Interviewer: The target is a minimal CRISPR polymerase domain-containing protein from an unclassified Flavobacterium, possibly just one domain of it: MHNIYIRIDCDNVGDKIEFALYNDDPETAQKISDSIKINIKWLIDNMNQISKGKVLLIGSDDILFETNEEFFNIQKLENLRQEFFMKTNITLSIGVGISIIDALTNLNIAKISGKNRIILNRHSL

The starting binder is a nanobody, numbered sequentially along its chain: QVQLVESGGGLVQPGGSLRLSCAASGFTFSDYVMNWYRQVPGQGLEWVTSINIFGNTLYADSVKGRFTVSRDNPKSTVSLQMNSLKPEDTGVYYCMAENVFEYGLKHWGQGTQVTVSS

Here is the predicted structure of the unmutated complex.
Amino acid sequence: MHNIYIRIDCDNVGDKIEFALYNDDPETAQKISDSIKINIKWLIDNMNQISKGKVLLIGSDDILFETNEEFFNIQKLENLRQEFFMKTNITLSIGVGISIIDALTNLNIAKISGKNRIILNRHSL
Amino acid sequence: QVQLVESGGGLVQPGGSLRLSCAASGFTFSDYVMNWYRQVPGQGLEWVTSINIFGNTLYADSVKGRFTVSRDNPKSTVSLQMNSLKPEDTGVYYCMAENVFEYGLKHWGQGTQVTVSS
Repeated sequence: MHNIYIRIDCDNVGDKIEFALYNDDPETAQKISDSIKINIKWLIDNMNQISKGKVLLIGSDDILFETNEEFFNIQKLENLRQEFFMKTNITLSIGVGISIIDALTNLNIAKISGKNRIILNRHSL
Repeated sequence: QVQLVESGGGLVQPGGSLRLSCAASGFTFSDYVMNWYRQVPGQGLEWVTSINIFGNTLYADSVKGRFTVSRDNPKSTVSLQMNSLKPEDTGVYYCMAENVFEYGLKHWGQGTQVTVSS
């Protein structure tokens, strides 16, 4: 039974905030920032609910999460990714692996492949 | 004070269309993702579609291409256009509002019955 590492990164947050500021709309920029903050908490709570794991790292727009292969469910993770988008209008790039490095590598593959996706199919599951 | 009121349900033949509406009051509608759920007889509550505060939509596979969700923020309404209805679409349809700035804050409507039957 292997540990599963899930690295989650919010796509293009800086760009979306800067776009609002370039349009002289700091209120929208603040709303974007506030929405991400609260919904990162929502995401962590729901990941704990579906996988009985733990957060190893939490940032303003990124997470590293650890769980067990027994509790990992790719479809539930995909559902959370879509739900996060509906709540925030921010897409997530996600890398899943059997080590932290594997998860980071898969996150990078997600990003260079166009973002807004989960990569796990190399050597993890 | 907070209210969501669905309307537009009814009896329709297979292949027909209905348009549901949900009128909201007592909260800042533009801060909420709007969702449609349905309770199908003999099954649990099923998510149908969502429309976020920016107008982006997501649909369950079973309704994709047949249903269209839209929102009118000035009127505080969300609508569900249901085309090519099937008997499997029969159920009680609920709208649900979920706040994007306050975790766990949800409001539910009372539901409207949709019956697709010959």

How does it sit?

Designer: Mostly against target helices. In CDR1, Asp31 forms a salt bridge with target Lys31. CDR2 covers target Phe85, Met86 and the loop residue Asn89. CDR3 pairs Glu98 with target Lys87 and rests Phe101 and Tyr103 along the helix bearing target Ser35 and Trp42. All structures and outcomes here are predictions, untested by experiment.

Interviewer: Would glutamate 98 to aspartate, in CDR3, mature affinity?

Designer: Yes, predicted affinity improves, making this the running best. The salt bridge to target Lys87 stays, and in this model the shorter side chain avoids the like charge of target Glu83, though that may not be the cause.

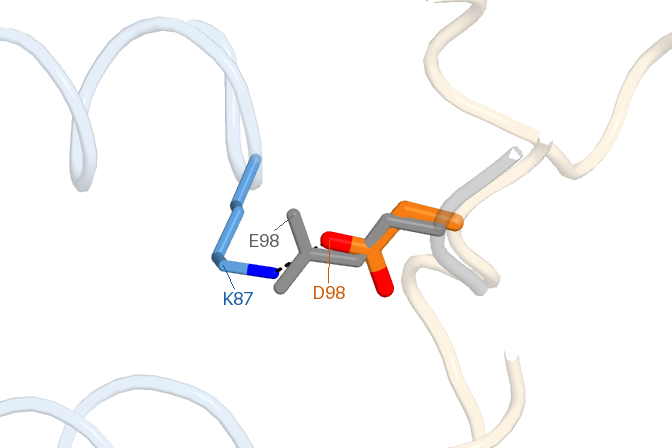
Glutamate 98 to aspartate beside target Lys87, with the old side chain gray, the new one orange and target residues blue. The close-ups each come from a single predicted structure, whose polar contacts are dashed; some don't hold up in repeat predictions, and the text doesn't count them.

Interviewer: Would threonine 57 to tyrosine with valine 100 to tyrosine make binding worse or better?

Designer: Far worse, by prediction, with no reliable pose. Thr57 only grazes target Met86, but Val100 lies against target Lys87 and hydrogen bonds through its backbone to target Asn39. A ring may not fit there, though either mutation could be responsible.

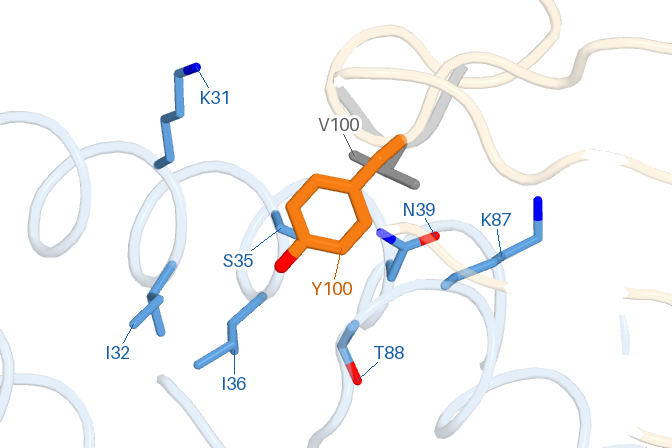
Valine 100 to tyrosine, overlaid on the earlier pose, near target Ser35, Asn39 and Lys87.

Interviewer: My colleague thinks serine 50 to methionine with asparagine 52 to phenylalanine binds more poorly than the running best. Is that true?

Designer: Yes, predicted binding is far poorer, and the placement becomes uncertain. Both CDR2 residues border target Met86, and Asn52 hydrogen bonds to target Asn89. Phenylalanine cannot make that bond, and both replacements add bulk.

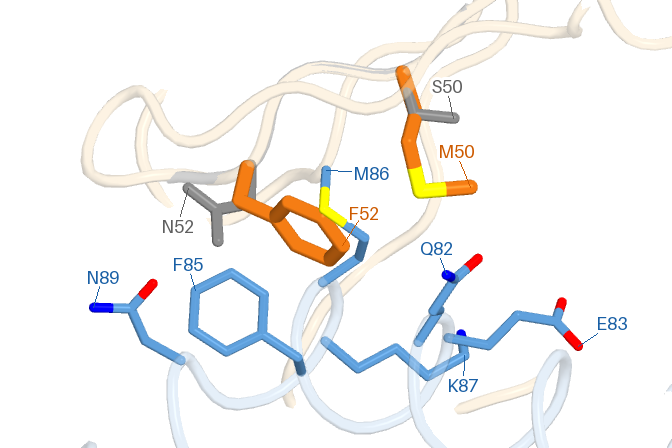
Serine 50 to methionine and asparagine 52 to phenylalanine, overlaid on the earlier pose, near target Met86 and Asn89.

Interviewer: Describe how asparagine 56 to serine with asparagine 99 to aspartate compares.

Designer: It is predicted to bind far more tightly and becomes the running best. Ser56 still touches target Phe85 and hydrogen bonds to target Asn89, while Asp99 newly brushes target Lys87. Asn52 gains a hydrogen bond to the backbone of target Met86, and Phe54 reaches target Thr28 and Ile32. CDR2 seems to settle in more closely, but neither mutation can be credited alone.

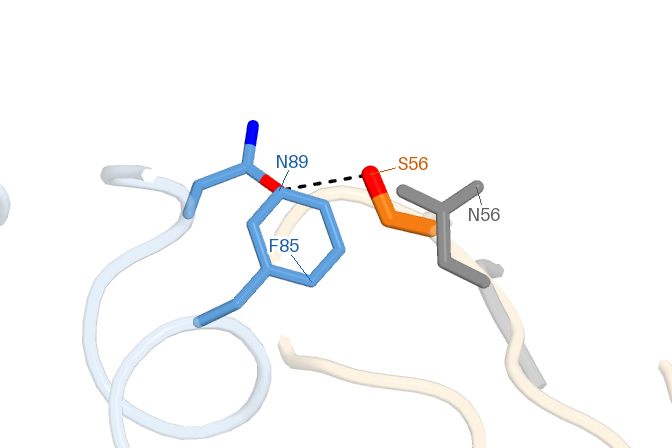
Asparagine 56 to serine beside target Phe85 and Asn89.

Interviewer: Does asparagine 52 to serine with phenylalanine 54 to tyrosine reduce affinity?

Designer: Yes, predicted affinity falls sharply, and no dependable pose emerges. Serine may be too short for both of Asn52's hydrogen bonds. Phe54 nestles among target Thr28, Ile32, Thr88 and Asn89, where an extra hydroxyl may lack room.

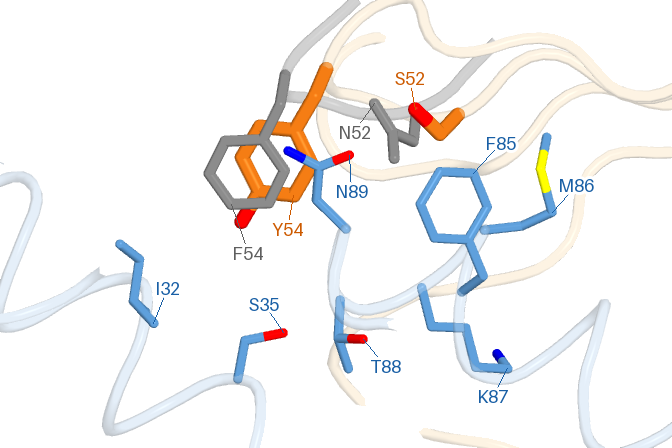
Asparagine 52 to serine and phenylalanine 54 to tyrosine near target Ile32, Met86 and Asn89.

Interviewer: Would phenylalanine 101 to histidine count as affinity maturation?

Designer: No, it erodes predicted affinity. Phe101 lies across target Lys31, Asp34 and Ser35, whereas the smaller, more polar histidine holds no lasting contact. Leu58 gains target Phe85, but Asp31 loses its salt bridge and Phe54 leaves target Thr28 and Ile32.

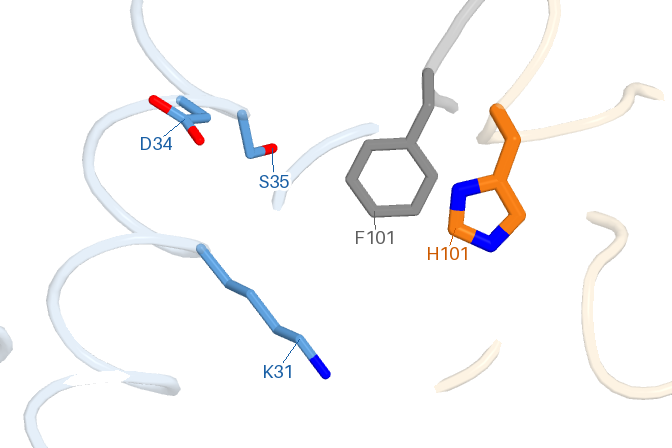
Phenylalanine 101 to histidine beside target Lys31, Asp34 and Ser35.

Interviewer: Is binding better or worse after phenylalanine 101 to methionine with tyrosine 103 to phenylalanine?

Designer: Much worse, the model predicts. Met101 merely skims target Ile38. Phe103 still meets target Ile38 and Trp42 but lacks the hydroxyl, and Tyr103's hydrogen bonds to target Lys41 and Asp45 disappear. Asp31's salt bridge and Val100's hold on target Asn39 and Lys87 go too.

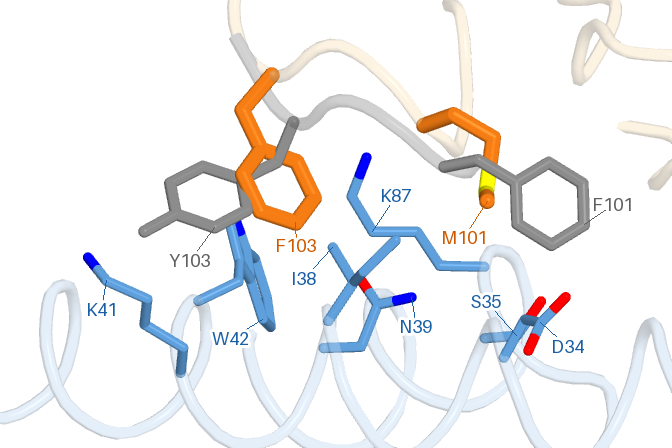
Phenylalanine 101 to methionine and tyrosine 103 to phenylalanine near target Ser35, Ile38 and Trp42.

Interviewer: Is my colleague right that asparagine 52 to arginine weakens binding?

Designer: Yes, greatly, according to the prediction, which finds no convincing pose. Arginine can donate hydrogen bonds, but it is probably too long for the spot where the compact amide links target Met86 and Asn89.

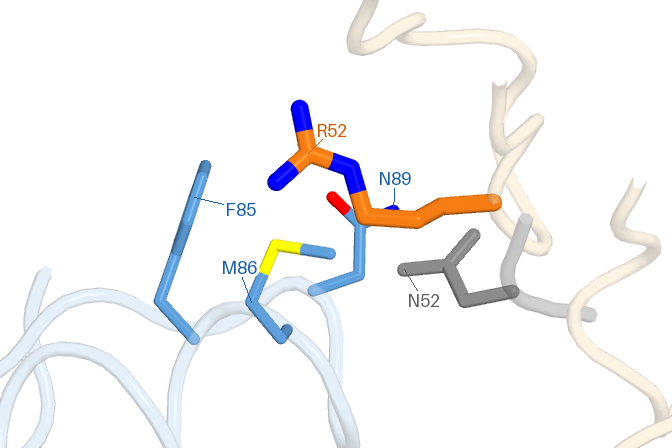
Asparagine 52 to arginine near target Phe85, Met86 and Asn89.

Interviewer: How does phenylalanine 54 to histidine compare with the running best?

Designer: Its predicted binding is far weaker, without a settled pose. Phe54's site, including target Ile32 and two target threonines, seems to need a nonpolar ring rather than just any aromatic one.

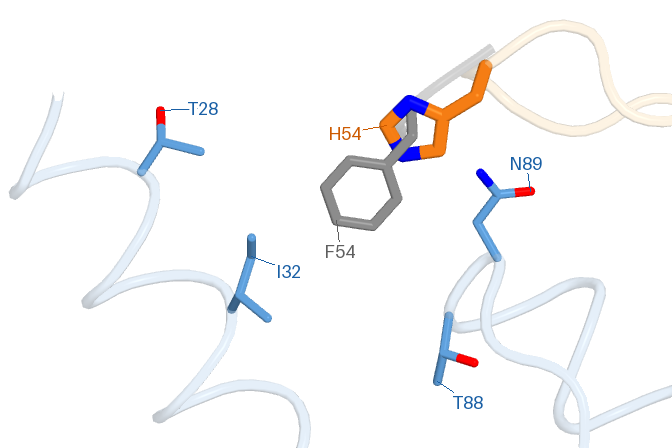
Phenylalanine 54 to histidine among target Thr28, Ile32, Thr88 and Asn89.

Interviewer: Does asparagine 52 to valine with tyrosine 103 to leucine lower affinity?

Designer: Yes, computed affinity drops steeply, and the model cannot place the binder with confidence. Neither new side chain can hydrogen bond, which probably costs links to target Met86 and Asn89 in one patch and target Lys41 and Asp45 in the other.

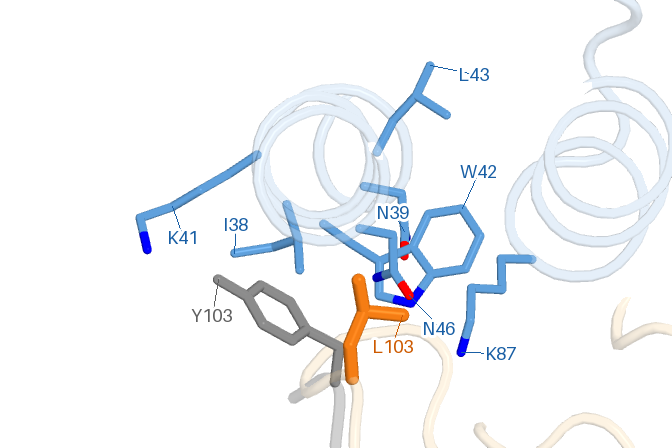
Tyrosine 103 to leucine, overlaid on the earlier pose, near target Ile38, Lys41 and Trp42.

Interviewer: Would glutamate 102 to lysine with leucine 105 to asparagine mature affinity?

Designer: Yes, predicted affinity rises, and this becomes the running best. Neither CDR3 position touches the target consistently, before or after, so the contacts don't explain the gain.

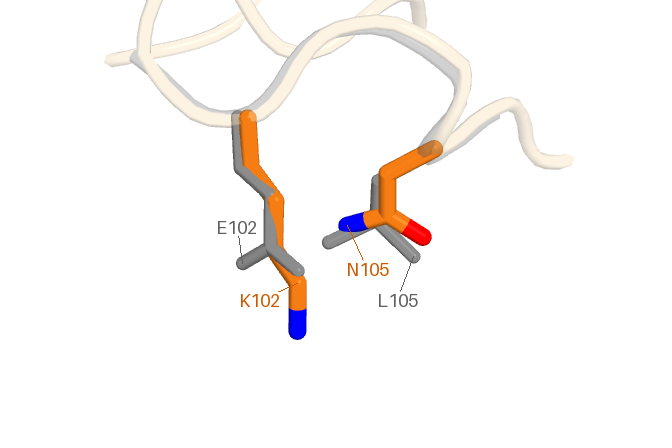
Glutamate 102 to lysine and leucine 105 to asparagine, with no target residue close enough to draw.

Interviewer: Would phenylalanine 101 to tryptophan with tyrosine 103 to leucine help or hurt?

Designer: It is predicted to hurt badly. Trp101 trades target Lys31 for Ile38, and Leu103 loses target Lys41 and the hydrogen bond to target Asp45. Asp31's salt bridge also breaks. Staying hydrophobic seems insufficient along this helix.

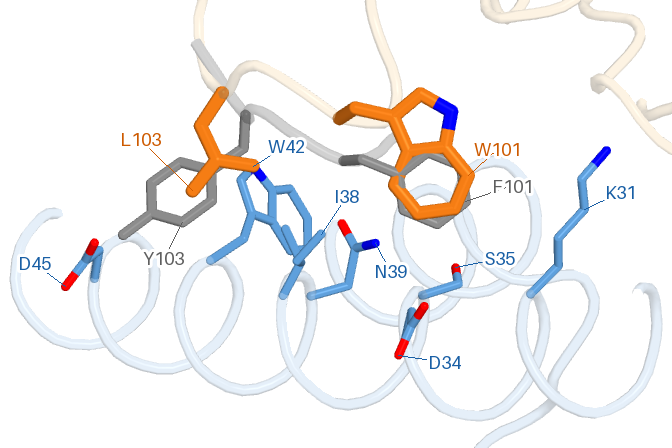
Phenylalanine 101 to tryptophan and tyrosine 103 to leucine near target Lys31, Ile38, Trp42 and Asp45.

Interviewer: My colleague expects poorer binding from aspartate 98 to glutamate with aspartate 99 to leucine. Do you agree?

Designer: Yes, predicted binding is much poorer. Glu98 keeps the salt bridge to target Lys87, but Leu99 loses the light touch on it. Leu58 gains target Gln82, while Asp31's salt bridge goes and Phe54 slips from target Thr28 and Ile32. Charge repulsion doesn't account for this, since in these models it is Asp98, not Glu98, that lies near target Glu83.

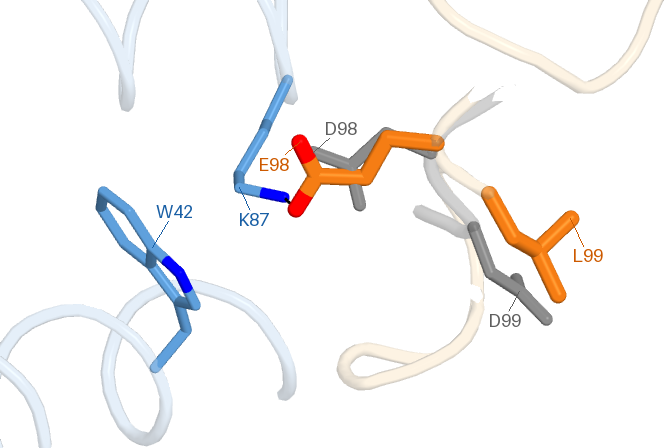
Aspartate 98 to glutamate and aspartate 99 to leucine, with target Trp42 and Lys87.

Interviewer: Describe the effect of serine 56 to phenylalanine.

Designer: It is expected to bind more weakly than the running best. The ring keeps contact with target Phe85 and adds target Met86, but forfeits the hydrogen bond to target Asn89. That bond, which asparagine and serine both make, seems worth more than extra packing.

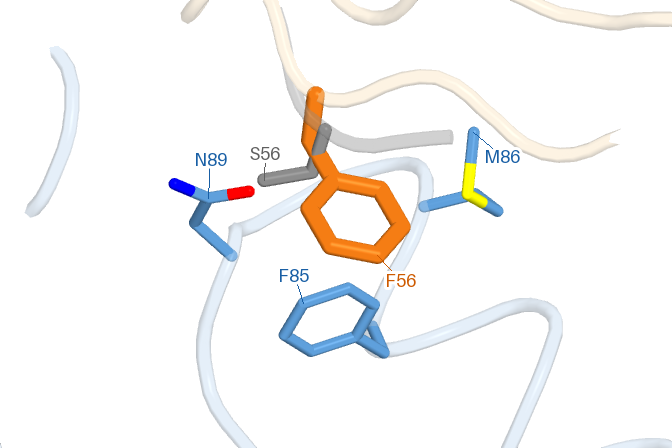
Serine 56 to phenylalanine beside target Phe85, Met86 and Asn89.

Interviewer: Does asparagine 52 to threonine with leucine 58 to aspartate reduce affinity?

Designer: Yes, modelled affinity plunges, leaving no trustworthy pose. Besides replacing Asn52's amide, this puts a charge where Leu58 makes hydrophobic contact with target Met86, which is probably unfavorable.

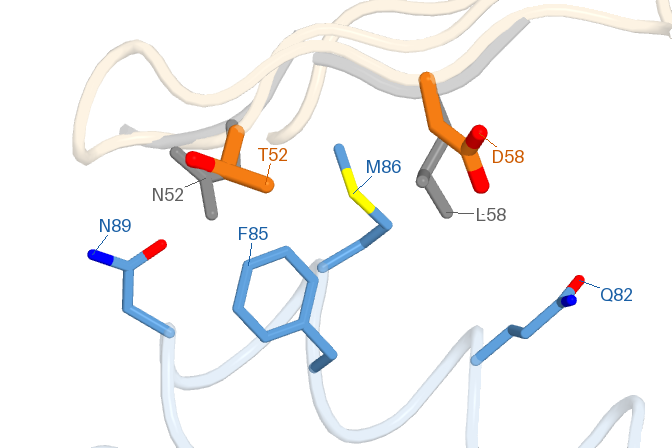
Asparagine 52 to threonine and leucine 58 to aspartate, overlaid on the earlier pose, near target Met86 and Asn89.

Interviewer: Would asparagine 52 to threonine alone be a maturing mutation?

Designer: No, it severely erodes predicted affinity. Thr52 still touches target Met86 and hydrogen bonds to target Asn89, but misses the backbone bond to Met86, and Ser56 loses target Phe85. Asparagine's ability to make both bonds appears important.

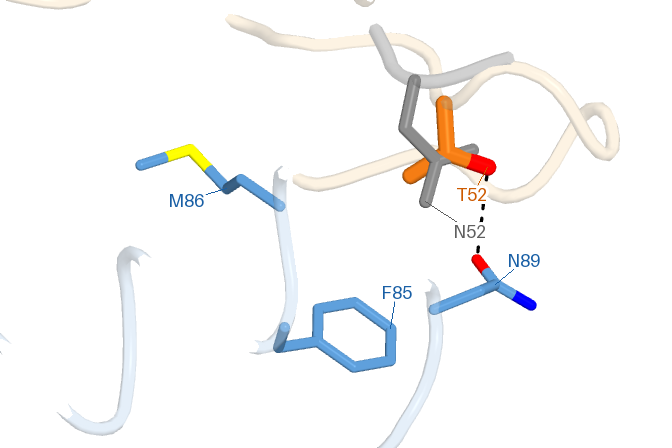
Asparagine 52 to threonine beside target Phe85, Met86 and Asn89.

Interviewer: Which design is best overall?

Designer: The one carrying Ser56, Asp98, Asp99, Lys102 and Asn105. It is predicted to bind far better than the start, with a confidently modelled interface: QVQLVESGGGLVQPGGSLRLSCAASGFTFSDYVMNWYRQVPGQGLEWVTSINIFGSTLYADSVKGRFTVSRDNPKSTVSLQMNSLKPEDTGVYYCMADDVFKYGNKHWGQGTQVTVSS

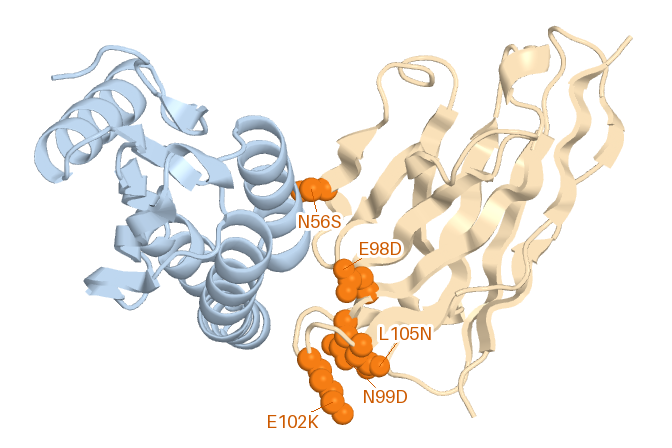
The final complex, with the target pale blue, the binder pale orange and side chains that differ from the start as orange spheres.

Interviewer: What does this target want from a binder?

Designer: In CDR2, the predictions favor Asn52 bridging target Met86 and Asn89, a nonpolar Phe54 against target Ile32, a small hydrogen-bonding residue at 56, and probably a hydrophobic one at 58. They favor acidic residues facing the target's lysines: Asp31 at Lys31, and Asp98, perhaps helped by Asp99, at Lys87.

Along the target helix, they favor Phe101 and, on evidence from paired mutations only, a compact Val100 and a Tyr103 that both meets target Trp42 and hydrogen bonds to target Asp45. They argue against replacing Asn52, putting histidine at 54 or 101, and trading hydrogen bonds for hydrophobic bulk.